# Designing a minibinder against YcfA

The target is the putative RNA binding protein YcfA (HicA-like mRNA interferase family) from Hyphomicrobiales.

Target sequence: MSPKRSPMTPREVVKHLRSDGWEIKRKGPGDHVQYVHPSKPGKVTVDMGVTEFPIKTLRSIFIQAGWDW

Starting binder sequence: SVVDKIADKLFNNPPKKDESPKAYAKKVKRIVKKESGFEADDNIAYFIYDNLIDLSEKQKEVIKKQIKAQLRLVVEDQ

Structure prediction before any mutation:
Amino acid sequence: MSPKRSPMTPREVVKHLRSDGWEIKRKGPGDHVQYVHPSKPGKVTVDMGVTEFPIKTLRSIFIQAGWDW
Amino acid sequence: SVVDKIADKLFNNPPKKDESPKAYAKKVKRIVKKESGFEADDNIAYFIYDNLIDLSEKQKEVIKKQIKAQLRLVVEDQ
Repeated sequence: MSPKRSPMTPREVVKHLRSDGWEIKRKGPGDHVQYVHPSKPGKVTVDMGVTEFPIKTLRSIFIQAGWDW
Repeated sequence: SVVDKIADKLFNNPPKKDESPKAYAKKVKRIVKKESGFEADDNIAYFIYDNLIDLSEKQKEVIKKQIKAQLRLVVEDQ
């Protein structure tokens, strides 16, 4: 799964995470949601409280999810 | 390297059982700022907390690589 490298909203990021098999492990603190994958190591953290991710934050999320940038 | 030094400090000082995610995230940001001069955002700080709080010995090397990749974004991609 390799979403385009333009700005993305939290809803768009979550859609791609769910499509790639990530599931919510925990909500919090604040508007952050933690995702885990049954067969991938690590976790992905998404701030649901932003309108749109800055590109640097989006790149961090891509690395967390193992997606091509 | 600065990234290696920060990662070593974080792995030597994992979150305590009773430490809030916010409190540990402040600690992460403090360490990153002190060692690199740059600010980690909340997303990276909470990512680090969540990956260290329940870390098993089996996962340490994989998780350390992931944390270093995030730290490189803060330190090296300015």

All structures and outcomes described here are computed predictions, and none has been measured by experiment.

## The central helices and their flanks

Trial 1 makes the changes F38I and F47W in the binder, and predicted binding improves. On helix 3, Phe47 rests against the target's Lys43 and Gln64. The larger tryptophan keeps these contacts, reaches target Val44 and Thr45, and hydrogen bonds to the Lys43 backbone. Loop position 38 has no lasting contact before or after, so Trp47 is the likelier contributor, though it is not tested alone. This design becomes the reference, the best so far, on which new trials are built and judged.

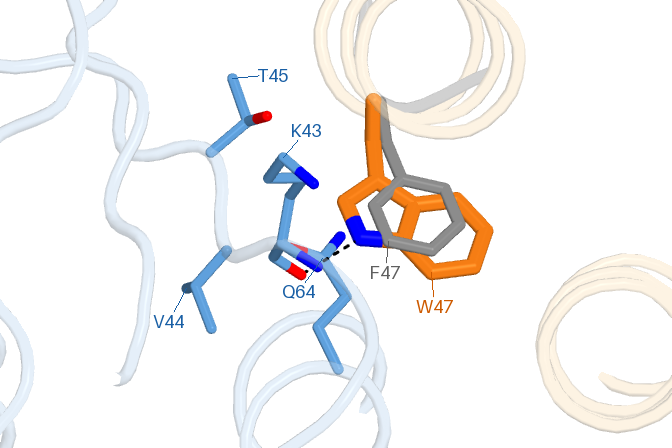
F47W, with the old side chain in gray, the new in orange, and target Lys43, Val44, Thr45 and Gln64 in blue. Each close-up shows one of several predicted models, with close polar atoms joined by dashes; the description keeps to bonds found in a majority of the models.

Given Q66F and A69Y in trial 2, the model would expect diminished binding. Both helix 4 positions go from grazing the target to lying against it, Phe66 on its Pro41 and Gly42, and Tyr69 on its Ile63. However, binder Leu73 loses target Arg59 and Ser60, suggesting that the bulky rings shift the helix. The reference stands.

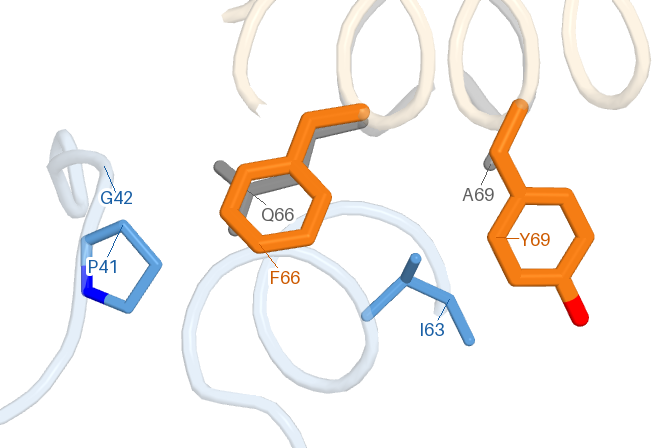
Q66F and A69Y beside target Pro41, Gly42 and Ile63.

Trial 3, Y46T with V74M, is predicted to destabilize the complex greatly and is discarded. In the reference, binder Tyr46 lies against target Pro29 and His32, while Val74 has no regular partner. Threonine is probably too short to replace the ring, but the variant cannot be placed reliably on the target, so its contacts are unknown.

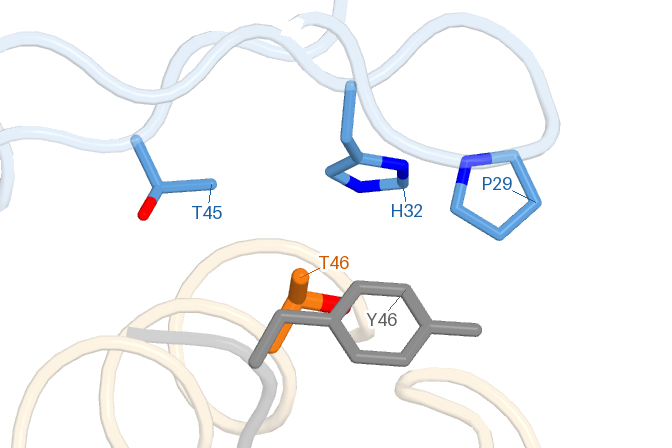
Y46T near target Pro29, His32 and Thr45.

With D41Q and I44M in trial 4, predicted binding suffers. Binder Gln41 gains only a glancing contact with target Thr57, and Met44 gives up isoleucine's light touch on target Ser60 and Gln64. The cost may be indirect, since the salt bridge from binder Asp50 to target Arg26 also disappears. Neither change is kept.

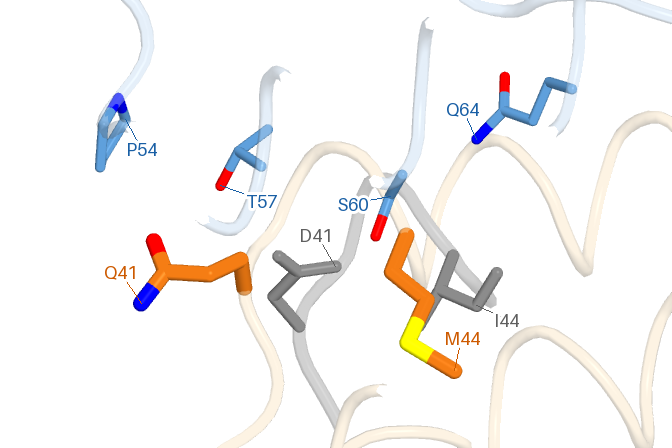
D41Q and I44M with target Pro54, Thr57, Ser60 and Gln64.

Given K22E and N43H in trial 5, the model would expect greatly improved binding. Binder His43 preserves asparagine's hydrogen bond to the target's Thr45 backbone, while its packing moves from target His32 and Thr45 to Thr45 and Thr57. Binder Gln70 also gains a hydrogen bond to target Gln64. Position 22 still touches target Pro29, where a negative charge may suit the nearby basic residues. The credit cannot be divided, and both changes enter the new reference.

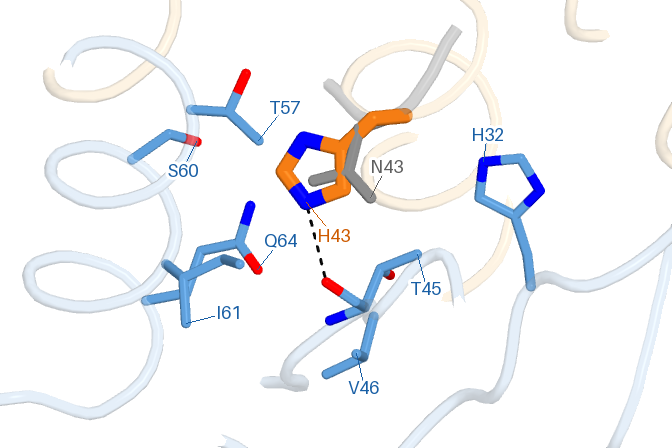
N43H among target His32, Thr45, Thr57 and Gln64.

## Behind the binding face

Trial 6, combining K5E, I6L and I53K, is predicted to stabilize the complex. Binder positions 5 and 6 lie in helix 1 and position 53 in a loop, and none holds a contact with the target before or after. The contacts therefore do not explain the gain, which might come through the binder's own fold. This variant becomes the reference.

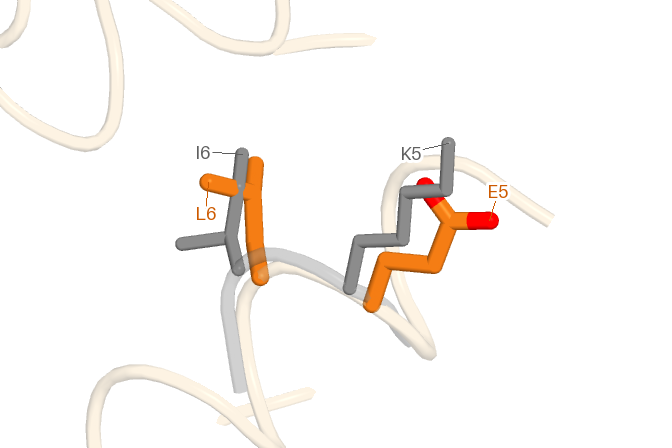
K5E and I6L, with no target residue near enough to draw.

## Helices 3 and 4 against the target

Trial 7 introduces H43K, Q66V and Q70Y, and predicted binding suffers severely. In the reference, binder His43 hydrogen bonds to target Thr45, Gln70 does so to target Ser60 and Gln64, and Gln66 skims target Pro41 and Gly42. A flexible lysine and a bulky tyrosine may fail to reproduce those bonds, but no dependable arrangement emerges to show it. The changes are dropped.

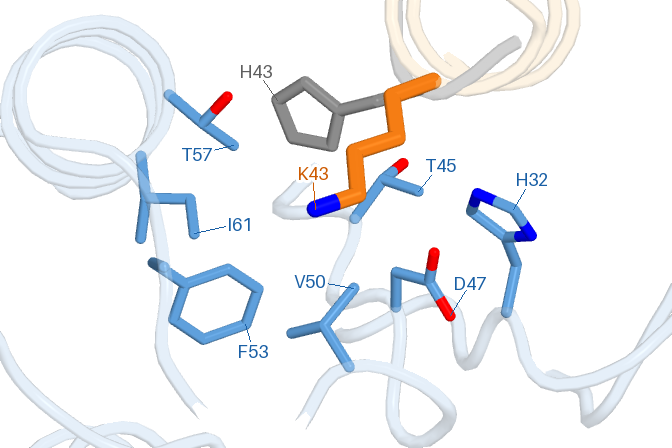
H43K, laid onto the earlier design's pose, near target His32, Thr45, Asp47 and Thr57.

Given D42S and Y46F in trial 8, the model would expect weaker binding, so the reference stays. Binder Ser42 brushes target His32 as the aspartate does, and Phe46 retains the packing against target Pro29 and His32. These unchanged contacts leave the loss unexplained, although either the tyrosine hydroxyl or the aspartate's charge could matter.

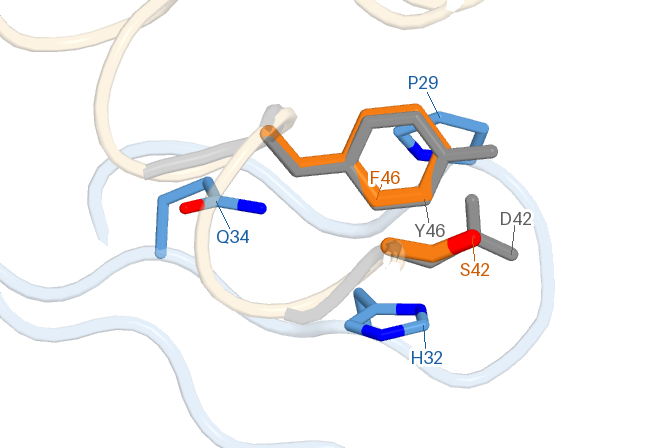
Y46F and D42S beside target Pro29, His32 and Gln34.

The predicted outcome of Y46L and L73E, trial 9, is a much less stable complex. Binder Leu46 still meets target Pro29 and His32, but without a flat aromatic face. On helix 4, Glu73 forms a salt bridge with target Arg59 and stays against target Ile63, but leaves Ser60. The new charge pair apparently cannot repay the loss of the ring, the hydrophobic leucine, or both. Neither change is retained.

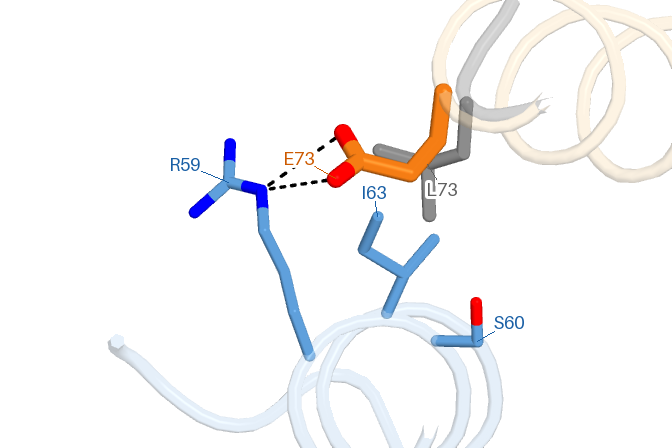
L73E beside target Arg59, Ser60 and Ile63.

With Y46M, W47F and Q66I in trial 10, modelled binding suffers greatly. Binder Met46 keeps tyrosine's partners, and Ile66 settles against target Pro41. Phe47, however, holds only target Gln64, losing the backbone hydrogen bond and the packing from Lys43 to Thr45. Its smaller ring, which has no hydrogen bond donor, plausibly accounts for part of the decline. The reference is unchanged.

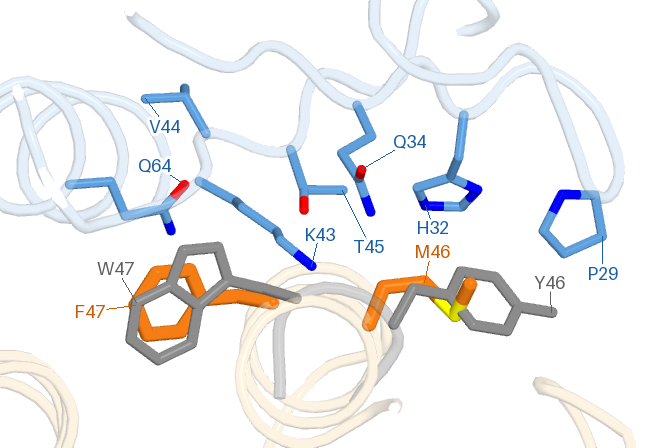
W47F and Y46M with target Pro29, His32, Lys43, Val44, Thr45 and Gln64.

Given H43S and W47G in trial 11, the model would expect sharply diminished binding. Binder Ser43 hydrogen bonds to target His32 in place of the Thr45 backbone, and Gly47 scarcely reaches target Thr45 and Gln64. Binder Gln70 loses its hold on Gln64 too. Removing both rings probably hollows out the interface, and glycine may also loosen helix 3. The variant is set aside.

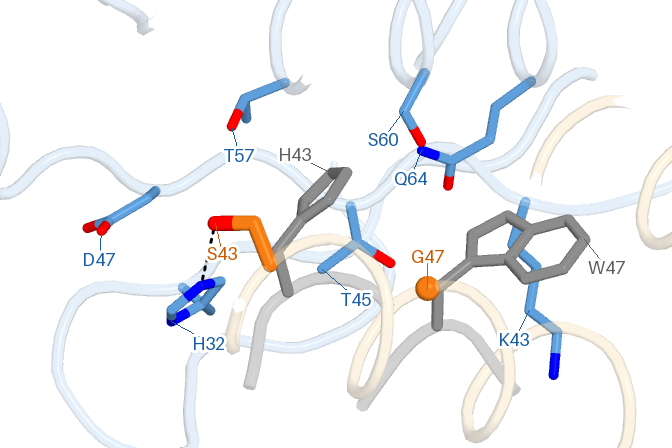
H43S and W47G with target His32, Lys43, Thr45, Thr57 and Gln64.

## Around the target's Pro29 and Arg26

Trial 12, E22W with N51Q, is predicted to destabilize the complex severely and is not kept. In the reference, binder Glu22 touches target Pro29, and Asn51 lies against target Lys43 and hydrogen bonds to its backbone. Tryptophan may crowd its site, and glutamine's extra methylene may misalign the bond, but the modelled complex is too uncertain to confirm either idea.

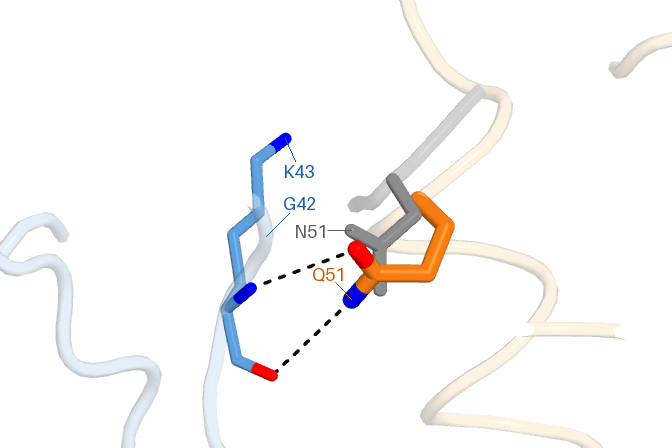
N51Q beside target Gly42 and Lys43.

Trial 13 brings Y46D, Y49F and D77N, and predicted binding falls steeply. Aspartate replaces the binder ring that covers target Pro29 and His32, while neutral asparagine cannot maintain Asp77's salt bridge to target Lys56. Binder Tyr49 only grazes target Arg26 to begin with. Lost packing and charge are plausible causes, though the variant has no trustworthy placement. The reference holds.

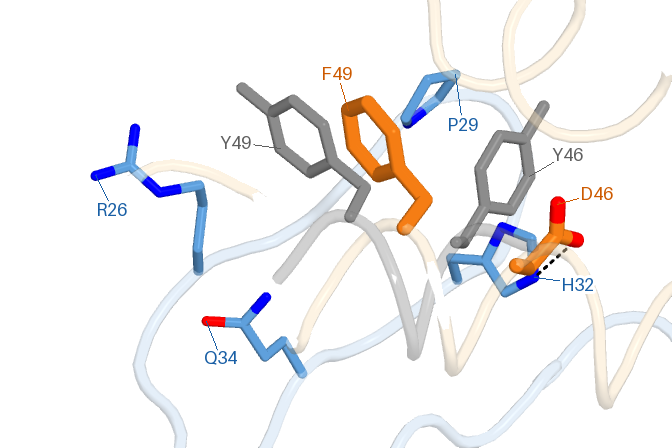
Y46D and Y49F near target Arg26, Pro29, His32 and Gln34.

Given P21R, Y49E and L73P in trial 14, the model would expect far weaker binding. In the reference, binder Pro21 meets target Pro29, Tyr49 sits at the edge of target Arg26, and Leu73 covers target Arg59, Ser60 and Ile63. Proline lacks a backbone NH and could distort helix 4 at position 73, but the new contacts cannot be assigned with confidence. All three changes are dropped.

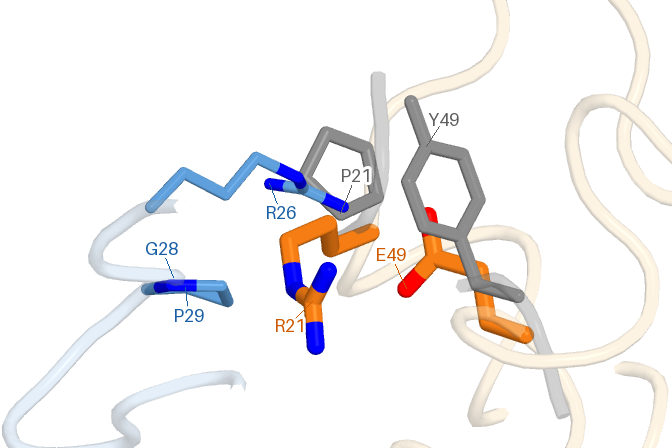
P21R and Y49E near target Arg26, Gly28 and Pro29.

## Along the target's strands

The computed outcome of I44T, D50A and A69I, trial 15, is a less stable complex. Binder Asp50, on helix 3, forms salt bridges with target Lys25 and Arg26. Alanine forfeits these, though it still touches target Gln34 and its backbone hydrogen bonds to target Lys43. Binder positions 44 and 69 have marginal contacts at most, making the missing charge the likeliest cause. The reference stays.

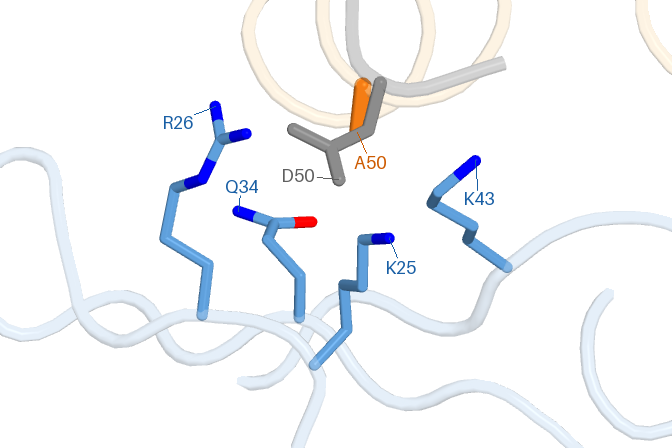
D50A with target Lys25, Arg26, Gln34 and Lys43.

With Y46M and W47F in trial 16, predicted binding suffers heavily, and the pair is rejected. No reliable structure shows what remains of the contacts with target Pro29, His32 and Lys43 to Thr45. Still, this repeats trial 10 without Q66I, so replacing binder Tyr46 and Trp47 in this way is enough for a large loss.

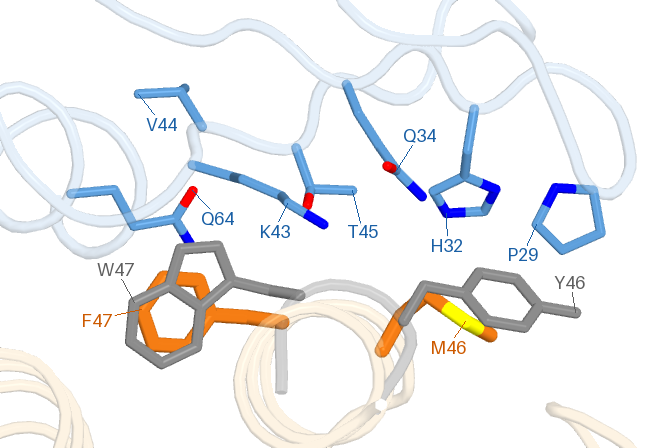
W47F and Y46M near target Pro29, His32, Lys43, Thr45 and Gln64.

Given D50Q and V62F in trial 17, the model would expect greatly diminished binding. Binder Gln50 trades the salt bridges to target Lys25 and Arg26 for hydrogen bonds to Gln34 and Thr45, while Phe62 touches target Pro41 as valine does. As in trial 15, losing the charge appears costly, though the bulk on helix 4 may contribute. Neither change is adopted.

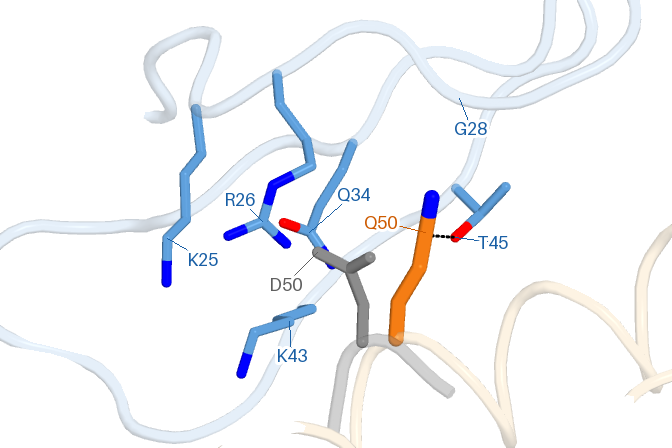
D50Q among target Lys25, Arg26, Gln34 and Thr45.

Trial 18, E22K with H43F, is predicted to destabilize the complex greatly, leaving the reference in place. Binder Lys22 loses contact with target Pro29. Phe43 spreads over target Thr45, Thr57, Ser60 and Ile61, but the hydrogen bond to the Thr45 backbone is gone, as is that from binder Gln70 to target Gln64. Wider packing may not replace these polar contacts, though the charge reversal could share the blame.

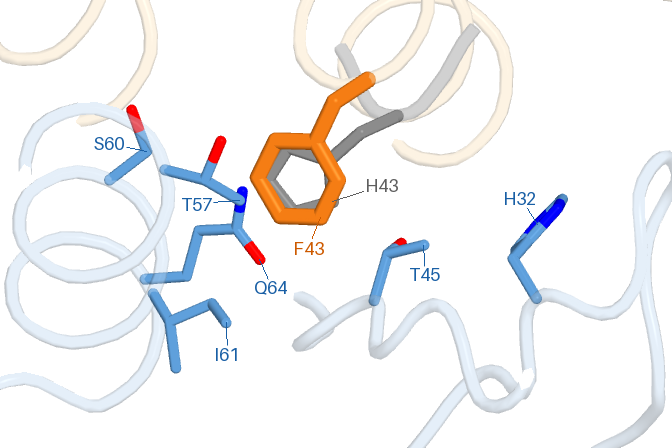
H43F among target Thr45, Thr57, Ser60, Ile61 and Gln64.

## The interface as a whole

The best design is the reference from trial 6, carrying K5E, I6L, K22E, F38I, N43H, F47W and I53K. It is predicted to bind far better than the starting design, and its interface is modelled with confidence.

Final binder sequence: SVVDELADKLFNNPPKKDESPEAYAKKVKRIVKKESGIEADDHIAYWIYDNLKDLSEKQKEVIKKQIKAQLRLVVEDQ

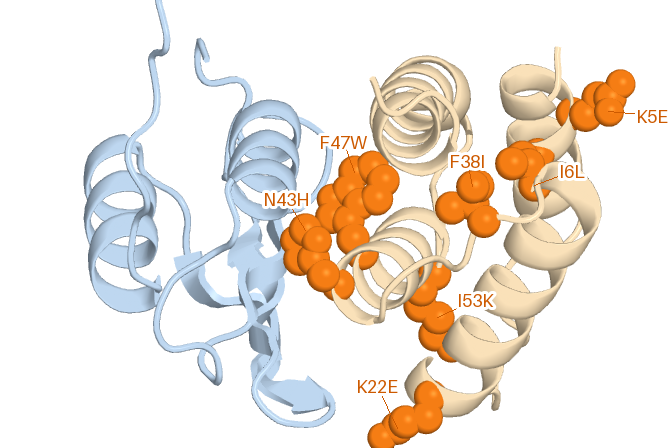
The whole final complex, with the target in pale blue, the binder in pale orange, and side chains that differ from the start as orange spheres.

The predictions favor a binder whose helix 3 combines rings with polar groups: histidine at 43 to bond with the target's Thr45 backbone, tyrosine at 46 over its Pro29 and His32, and tryptophan at 47 along its Lys43 to Thr45. Further along, they favor an acidic Asp50 facing target Lys25 and Arg26, and the short amide of Asn51 at target Lys43. On helix 4, the preferred design sets compact Val62 against target Pro41, polar Gln70 against target Ser60 and Gln64, and hydrophobic Leu73 against target Arg59 and Ile63. At the edges, binder Pro21 and Glu22 meet target Pro29, and Asp77 pairs with target Lys56.

Because every trial combines changes, these individual preferences are inferences. Taken together, the predictions argue against replacing the binder's rings at 43, 46 and 47, neutralizing Asp50, adding aromatic bulk to helix 4, or putting charge or proline at 73.